# Reading a minibinder's interface, one side chain at a time

Our target is a cytoplasmic protein, or possibly one domain of it. The site we care about is mostly helical, with a hydrophobic stretch of isoleucine, valine, leucine and alanine bordered by charged and polar side chains.

Here is the target's sequence: MEYSQEMKNRLKRLEGQVRGVIRMMEEEKHCKDVVTQLSAVRSAVDRAMGYIVAKNLESCIREANEEGRNAEEAIQEAVNMIVKSR

And here is the 93-residue minibinder we start from: MSEEVKKVAEKLFKNPTMRKLLAYALELYEEYEEKFKNEGKSEDEILSEVLDDFQELVIMFKIAAQNFSGVSLSDEEAKEVLKELVKKFKEEQ

A model of the two together, with the target as the first chain:
């Protein structure tokens, strides 16, 4: 699968967030603050995963339509993956 | 919103797969409502935050509109319809 620069940029922002958490630990921030930021990182991962699934479906639907196939099952599967990835 | 977009919204609201997506969006809304409970944000503002953060919801909705109704929605049209349908879905719960 070809991945867009936007997809990669989402992961680059996430990389910065992880580095930020490491800096919080080095600064001896309270553990509640560190865990809160880790929770934000987890949420960002979930969003990245959902975005990747949706963008991949965009491509699959385009191909199915060009070939005259029914795209409804692909849509159902993508929705299920997005909902379950949490 | 146009009559065409209203017809798309009605059709998608009845679609079982889209209702799963709406239920998921409502779950995210409830998490964000709790997250922002002391900030005085309206329901519409909270829904906008959810859709901005979870772009897959808008993408999936646009794909569904195109596939099931042949209608190409802009990002802004899809967001507005999605917010309306999530609110309507919430009222049914």
């Amino acid at each position: 699968m070809e991945y867009s620069q936007e997809m990669k940029n989402r992961l680059k922002r996430l990389e910065g967030q992880v580095r930020g958490v490491i800096r919080m630990m080095e600064e001896e921030k309270h553990c509640k603050d560190v865990v809160t930021q880790l929770s934000a990182v987890r949420s960002a991962v979930d969003r990245a995963m959902g975005y990747i699934v949706a963008k991949n479906l965009e491509s699959c639907i385009r191909e199915a339509n060009e070939e005259g196939r029914n795209a409804e099952e692909a849509i159902q599967e993508a929705v299920n993956m997005i909902v379950k990835s949490r | 919103m146009s009559e065409e977009v209203k017809k798309v919204a009605e059709k998608l609201f009845k679609n079982p797969t889209m209702r799963k997506l709406l239920a998921y969006a409502l779950e995210l809304y409830e998490e964000y409502e709790e997250k922002f409970k002391n900030e005085g944000k309206s329901e519409d503002e909270i829904l906008s935050e959810v859709l901005d953060d979870f772009q897959e919801l808008v993408i999936m909705f646009k794909i569904a509109a195109q596939n099931f109704s042949g209608v190409s929605l802009s990002d802004e049209e899809a967001k507005e319809v999605l917010k309306e349908l999530v609110k309507k879905f919430k009222e049914e719960q």

Every structure you will meet is computed, and every outcome comes from prediction rather than from a measured affinity.

The binder begins with two helices against the target. Helix 2 runs along the target's Val79, Ile82 and Val83 toward Arg86, while helix 4 reaches from the target's Gly50 across Ala54 and Leu57 to Ile75. At each step, a script alters the best design so far, and we compare the variant with that design. Only an improvement is carried forward.

## Around Arg86 and Ala54

We begin with p.Glu31Gln, and the variant's predicted grip on the target neither tightens nor loosens. The binder's Glu31 forms a salt bridge with the target's Arg86, whereas neutral glutamine finds no lasting partner. The binder's Phe68 also leaves the target's Ile75. That salt bridge seems dispensable here, and we stay with the starting design.

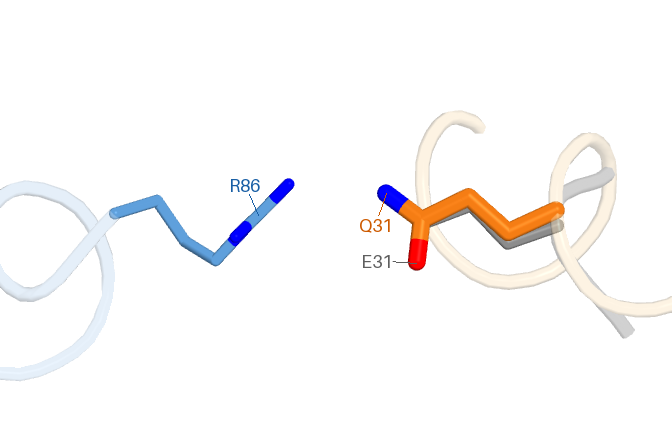
Here is p.Glu31Gln beside the target's Arg86, with the old side chain gray, the new one orange and target residues blue, as in all the close-ups. Dashes in these pictures mark polar contacts in a single prediction; a bond that most other predictions lack is treated as absent in the text.

The p.Tyr24Asp mutant is expected to bind less avidly than the starting design. The binder's Tyr24 lies against the target's Ile82, Val83 and Arg86; with aspartate, the binder cannot be placed reliably. A short, charged side chain is probably a poor cover for that largely nonpolar patch.

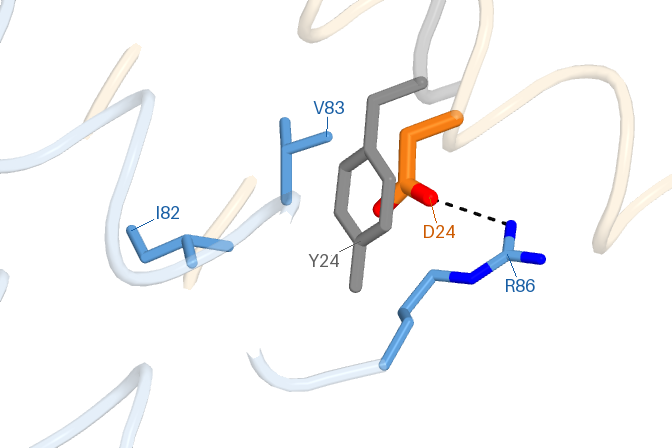
This is p.Tyr24Asp with the target's Ile82, Val83 and Arg86.

Now consider p.Ile59Thr. Predicted binding is essentially unaffected. The binder's Ile59 rests against the target's Tyr51, Ala54 and Lys55, while the smaller threonine only grazes Ala54 and Glu58. Nearby contacts go too, including the hydrogen bond from the binder's Gln55 to the target's Arg10. This edge appears forgiving, but with nothing gained, isoleucine stays.

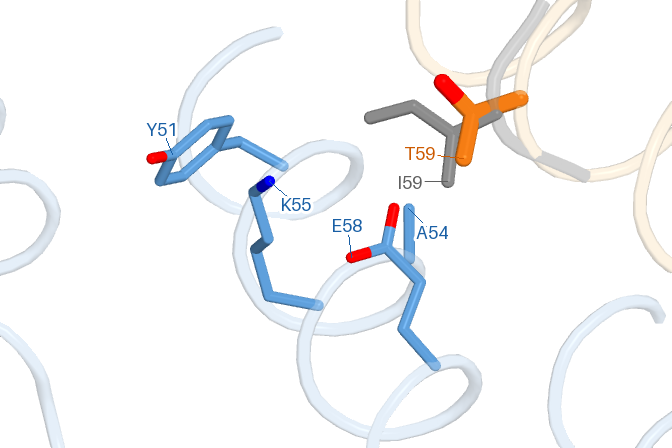
Position 59 carries p.Ile59Thr, shown with the target's Tyr51, Ala54, Lys55 and Glu58.

For modelled binding, p.Leu28Lys is beneficial. The binder's Leu28 leans on the target's Arg86. Lysine puts a positive charge near that positive arginine, and the salt bridge from the binder's Glu31 disappears. You would normally count both against a design, so the contacts do not explain the gain. This becomes the best design so far.

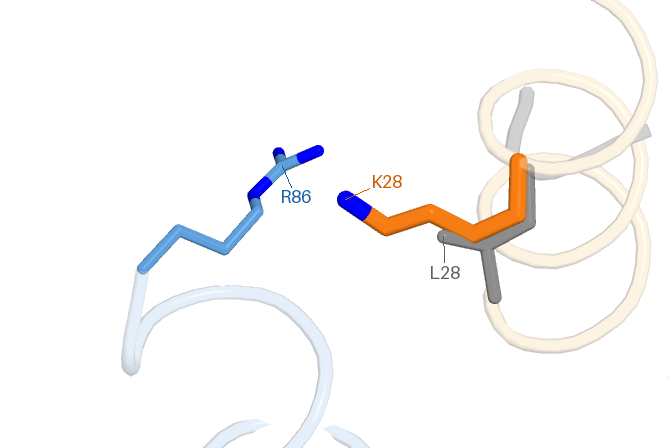
We see p.Leu28Lys next to the target's Arg86.

## Along helix 4

With p.Glu56Ile, the computed grip loosens. The binder's Glu56 sits against the target's Gly50 and Ile82. Isoleucine keeps both and adds Ala54, and the binder's Glu31 regains its bridge to Arg86. Extra contact, then, is no guarantee. Perhaps a side chain branched so near its backbone fits awkwardly here, though the contacts show no clear cause.

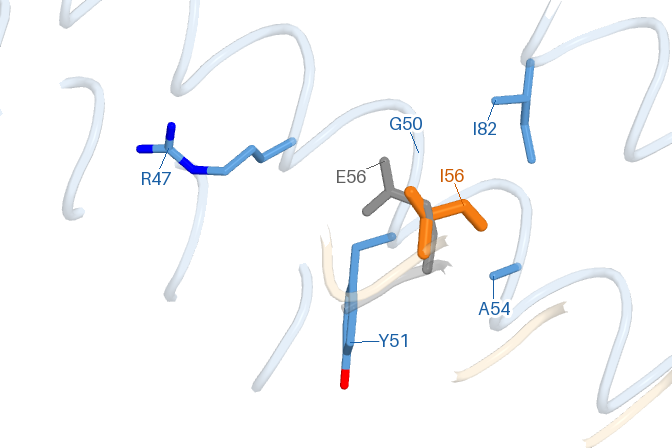
The target's Arg47, Gly50, Tyr51, Ala54 and Ile82 surround p.Glu56Ile.

The p.Asp53Asn/p.Glu56Arg mutant should, by prediction, bind less avidly than the best design so far. The binder's residue 53 goes from brushing the target's Arg47 to brushing Arg42, Ser43 and Asp46. Its Arg56 leaves Gly50, keeps Ile82, and makes a salt bridge and a backbone hydrogen bond with Asp46.

But the binder settles differently: its Tyr24, Phe54 and Gln55 lose the target's Ile82, Arg47 and Arg10, respectively. That rearrangement may cost more than the new bonds repay, although this step cannot separate the two changes.

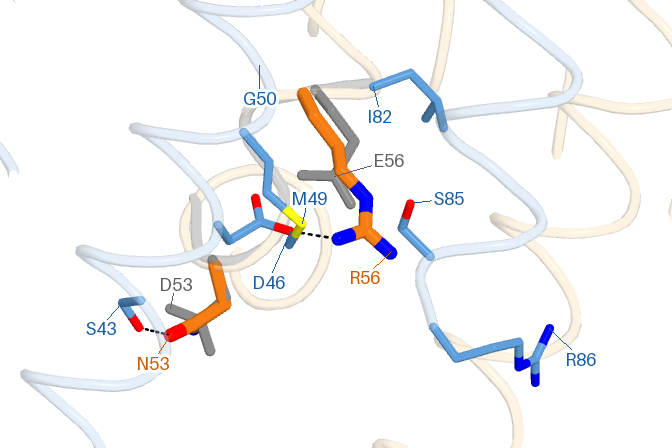
For p.Asp53Asn/p.Glu56Arg, the old binder is laid onto the new pose, near the target's Ser43, Asp46, Gly50 and Ile82.

Next we examine p.Ile63His. Predicted binding is diminished by it. In the best design so far, the binder's Ile63 nestles among the target's Leu57, Glu58, Ile61 and Ile75. Histidine keeps Glu58 and Ile61 but gives up Leu57 and Ile75. A flat, polar ring probably fills this greasy space less well than isoleucine does.

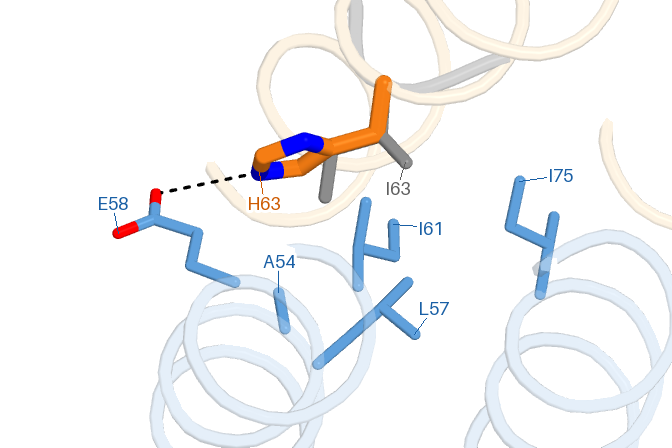
Around p.Ile63His are the target's Ala54, Leu57, Glu58, Ile61 and Ile75.

For computed binding, p.Asp53Asn/p.Asn67Leu is harmful. The binder's residue 53 just skims the target's Arg47, before and after. Leucine at binder position 67 retains asparagine's contact with Ile75 and adds Ala71. Nothing there accounts for the decline, and we cannot assign it to either change. Lys28 remains our only departure from the start.

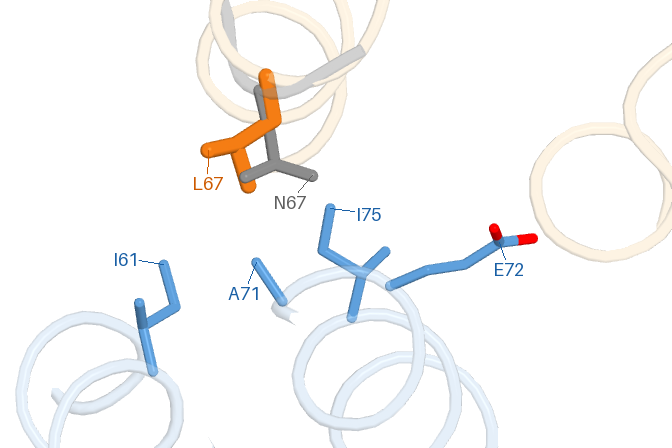
This view shows p.Asn67Leu with the target's Ile61, Ala71, Glu72 and Ile75.

## Helix 2 and the surface around Val79

The modelled grip of the p.Met18Arg/p.Asp53Tyr variant loosens sharply. Beforehand, the binder's Met18 lightly touches the target's Ile75 and Val79, and its Asp53 lightly touches Arg47. Afterward, no dependable arrangement of the complex emerges. A charge beside hydrophobic residues could be responsible, as could the bulk of the new ring, or both.

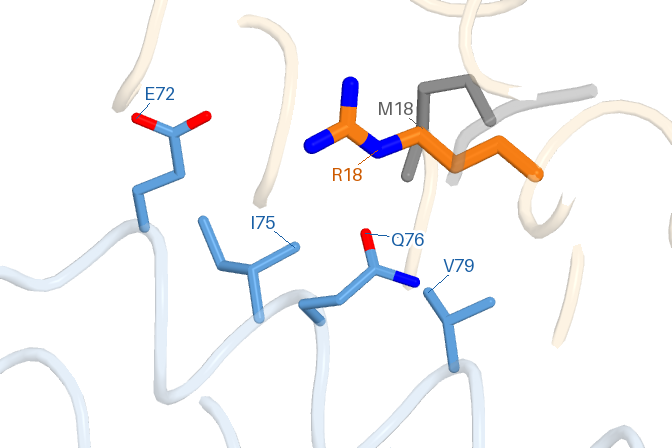
Here p.Met18Arg appears with the target's Glu72, Ile75, Gln76 and Val79.

The p.Leu21Lys mutant is predicted to bind far less avidly than the best design so far. The binder's Leu21 presses against the target's Val79, and with lysine the binder's position becomes uncertain. The likely reason is that a charged amine gives up water at considerable cost, and valine offers it no partner in return.

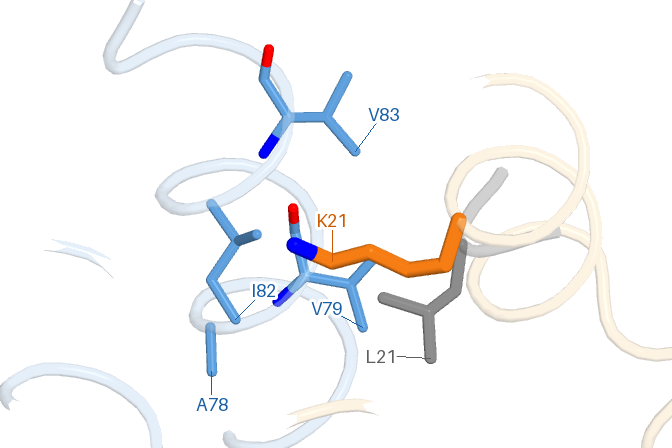
The p.Leu21Lys variant is laid onto the earlier design's pose, by the target's Ala78, Val79, Ile82 and Val83.

We turn to p.Tyr24Glu. Expected binding is greatly diminished. Tyrosine's contacts with the target's Ile82, Val83 and Arg86 again give way to a complex that cannot be modelled with confidence. You might imagine an acid pairing with Arg86, but both acids fare poorly at this binder position, suggesting that the ring's broad nonpolar face matters more.

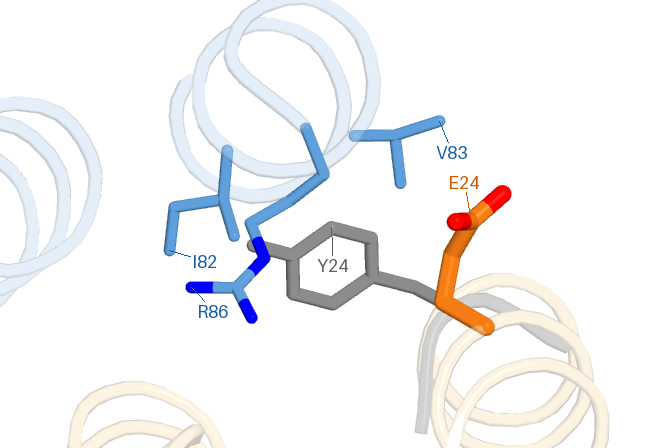
This is p.Tyr24Glu with the target's Ile82, Val83 and Arg86.

## The two ends of helix 4

For predicted binding, p.Phe54Tyr is beneficial. Binder position 54 sits in the loop just before helix 4, and either ring lies against the target's Arg47. The added hydroxyl may suit these polar surroundings, but no new hydrogen bond appears to explain the gain. We carry Tyr54 forward alongside Lys28.

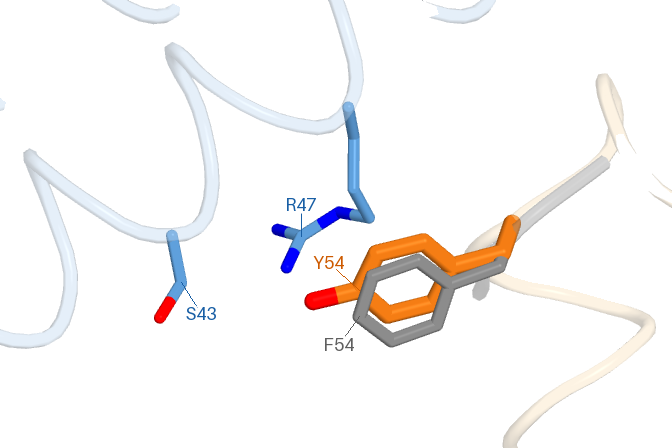
The target's Ser43 and Arg47 are drawn with p.Phe54Tyr.

With p.Asn67Tyr, the computed grip tightens. The binder's Asn67 contacts only the target's Ile75. Tyrosine spreads over Ala71, Glu72 and Ile75, and hydrogen-bonds to Asn70 and to the backbone of Ala71 and Glu72. It plausibly succeeds by combining a wide ring with a polar tip, which the leucine in the earlier pair lacks. Tyr67 joins the best design so far.

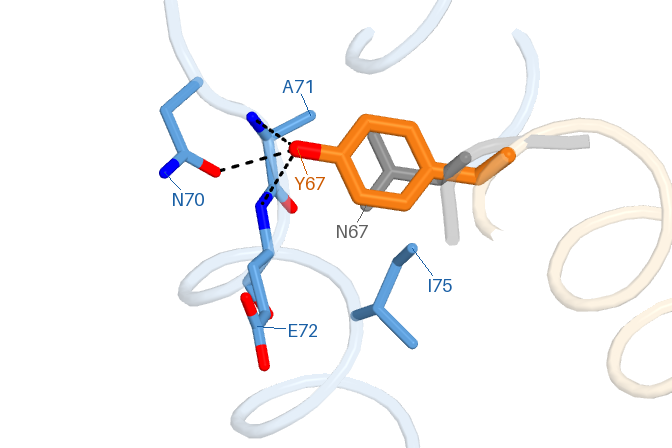
We see p.Asn67Tyr with the target's Asn70, Ala71, Glu72 and Ile75.

The p.Glu56Arg mutant, now without a companion change, is expected to bind less avidly than the best design so far. Arginine again trades the target's Gly50 for a salt bridge with Asp46, and it also hydrogen-bonds to the backbone of Ile82. Again the binder moves, and its Tyr24, Tyr54 and Gln55 part from Ile82, Arg47 and Arg10. So arginine alone is enough to produce the displacement, which seems to outweigh its new bonds.

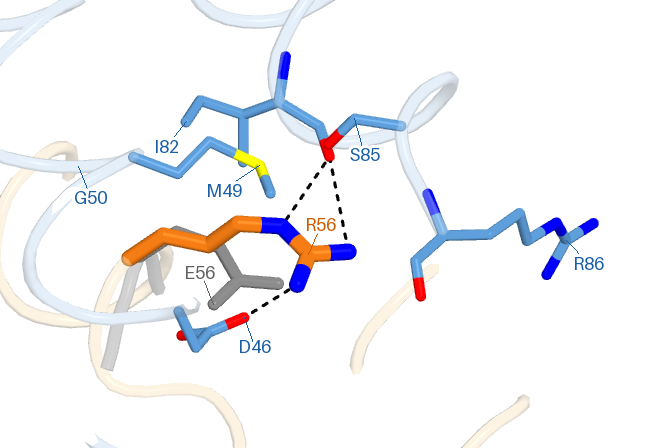
For p.Glu56Arg, the old binder is laid onto the new pose, with the target's Asp46, Gly50, Ile82 and Arg86.

## Gly50, Arg86 and Asn80

Now take p.Lys28Ile/p.Glu56His. Modelled binding is enhanced. The binder's Lys28, by now only glancing off the target's Asp46, becomes an isoleucine resting on Arg86, and the Glu31 salt bridge returns. The binder's His56 keeps glutamate's contacts with Gly50 and Ile82. Elsewhere, its Ile63 picks up Ile61, while its Tyr67 drops the bond to Ala71.

Restored packing around Arg86 may help, and so may a compact ring over Gly50, but neither change is tested alone. We carry both forward.

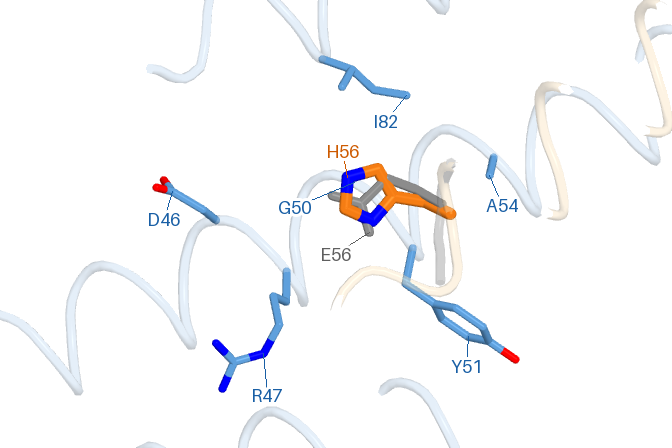
Here p.Glu56His sits among the target's Asp46, Arg47, Gly50, Tyr51, Ala54 and Ile82.

For predicted binding, p.Ile28Met/p.His56Tyr is very harmful. Methionine maintains the contact with the target's Arg86, and tyrosine adds Arg47 to Gly50 and Ile82. However, the binder's Glu27 loses a salt bridge it has been making with Arg86, and its Ile63 loses Ile61 and Ile75, despite gains by its Tyr67 and Phe68. The larger ring may disturb how helix 4 sits, though methionine could share the blame.

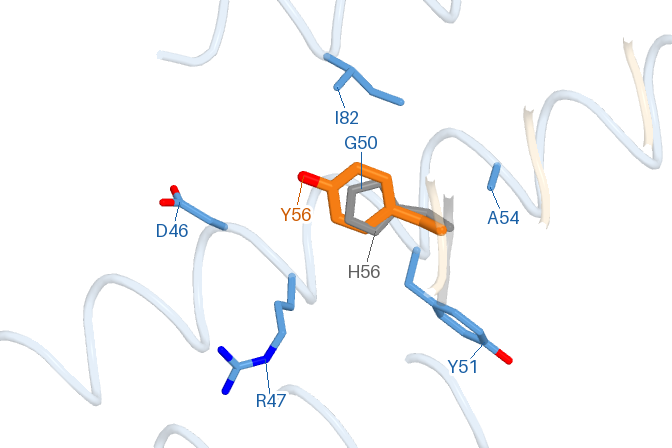
This view shows p.His56Tyr with the target's Asp46, Arg47, Gly50, Tyr51, Ala54 and Ile82.

The computed grip of the p.Glu27Asp variant is about the same as before. Either acid on the binder forms the salt bridge with the target's Arg86, and the binder's Tyr67 recovers its bond to the backbone of Ala71. Arginine's flexibility probably accommodates the shorter partner. Glutamate stays.

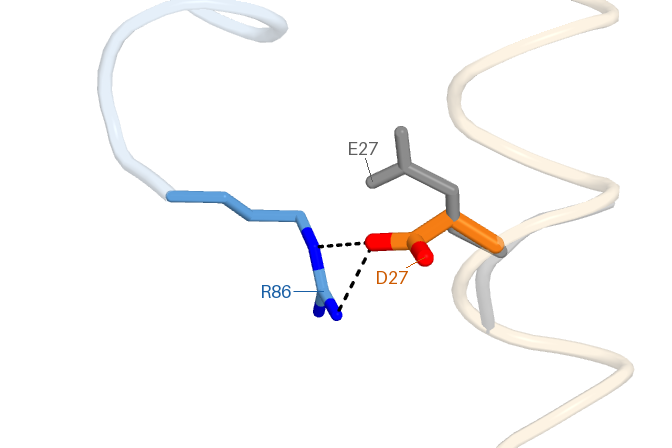
The target's Arg86 is shown with p.Glu27Asp.

The p.Lys20Tyr mutant should bind less avidly, in the prediction, than the best design so far. The binder's Lys20 hydrogen-bonds to the target's Asn80, while tyrosine makes only faint contact with Val79, Asn80 and Val83. The binder's Ile63 also slips off Ile61. A flexible hydrogen-bond donor seems to serve this polar edge better, so we keep lysine.

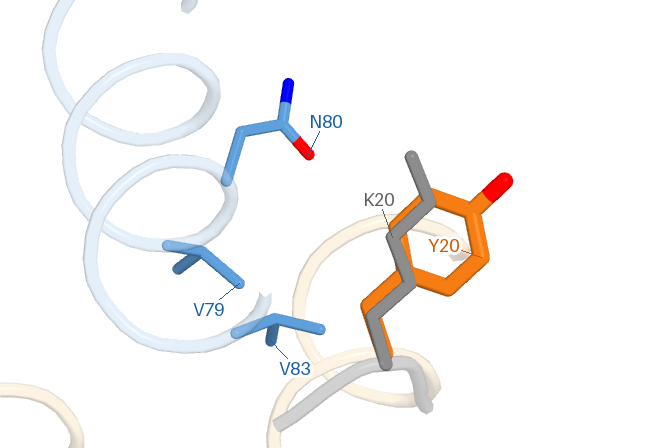
Here is p.Lys20Tyr with the target's Val79, Asn80 and Val83.

## The whole interface

The best design overall carries p.Leu28Ile/p.Phe54Tyr/p.Glu56His/p.Asn67Tyr relative to the start. Its predicted binding is far better, and its interface is modelled with confidence.

Its sequence is: MSEEVKKVAEKLFKNPTMRKLLAYALEIYEEYEEKFKNEGKSEDEILSEVLDDYQHLVIMFKIAAQYFSGVSLSDEEAKEVLKELVKKFKEEQ

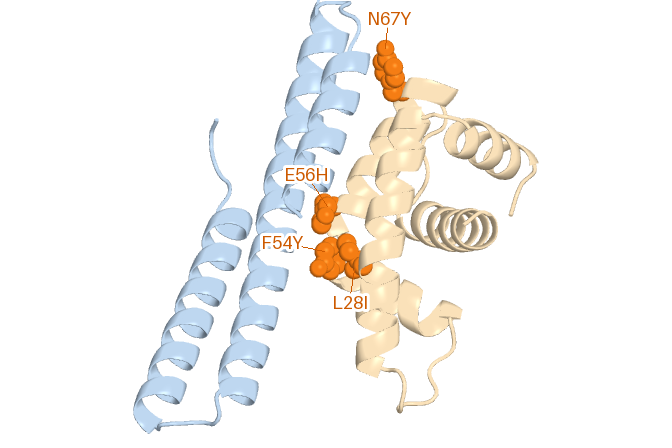
The whole final complex has the target in pale blue, the binder in pale orange and the side chains that differ from the start as orange spheres.

So what does this target want? The predictions favor a hydrophobic center, with the binder's Leu21 on the target's Val79, Tyr24 over Ile82 and Val83, and Ile63 against Leu57 and Ile75. The binder's Met60 also lies in that center, though it is never varied.

Around the center, they favor side chains with a polar tip: the binder's Tyr54 against Arg47, Tyr67 reaching the loop at Asn70 and Ala71, and Lys20 bonding to Asn80. Histidine at binder position 56, over Gly50, is favored together with isoleucine at 28, against Arg86. There is some freedom at the edges, where Asp27, Gln31 and Thr59 each make little predicted difference.

What the predictions discourage is lysine at binder position 21, an acid at 24, histidine at 63, tyrosine at 20, and isoleucine or arginine at 56. Tyrosine at 56 and arginine at 18 are suspect too, though each is seen only in a pair. Above all, they favor keeping the hydrophobic center covered, and a new salt bridge does not appear to make up for displacing the binder.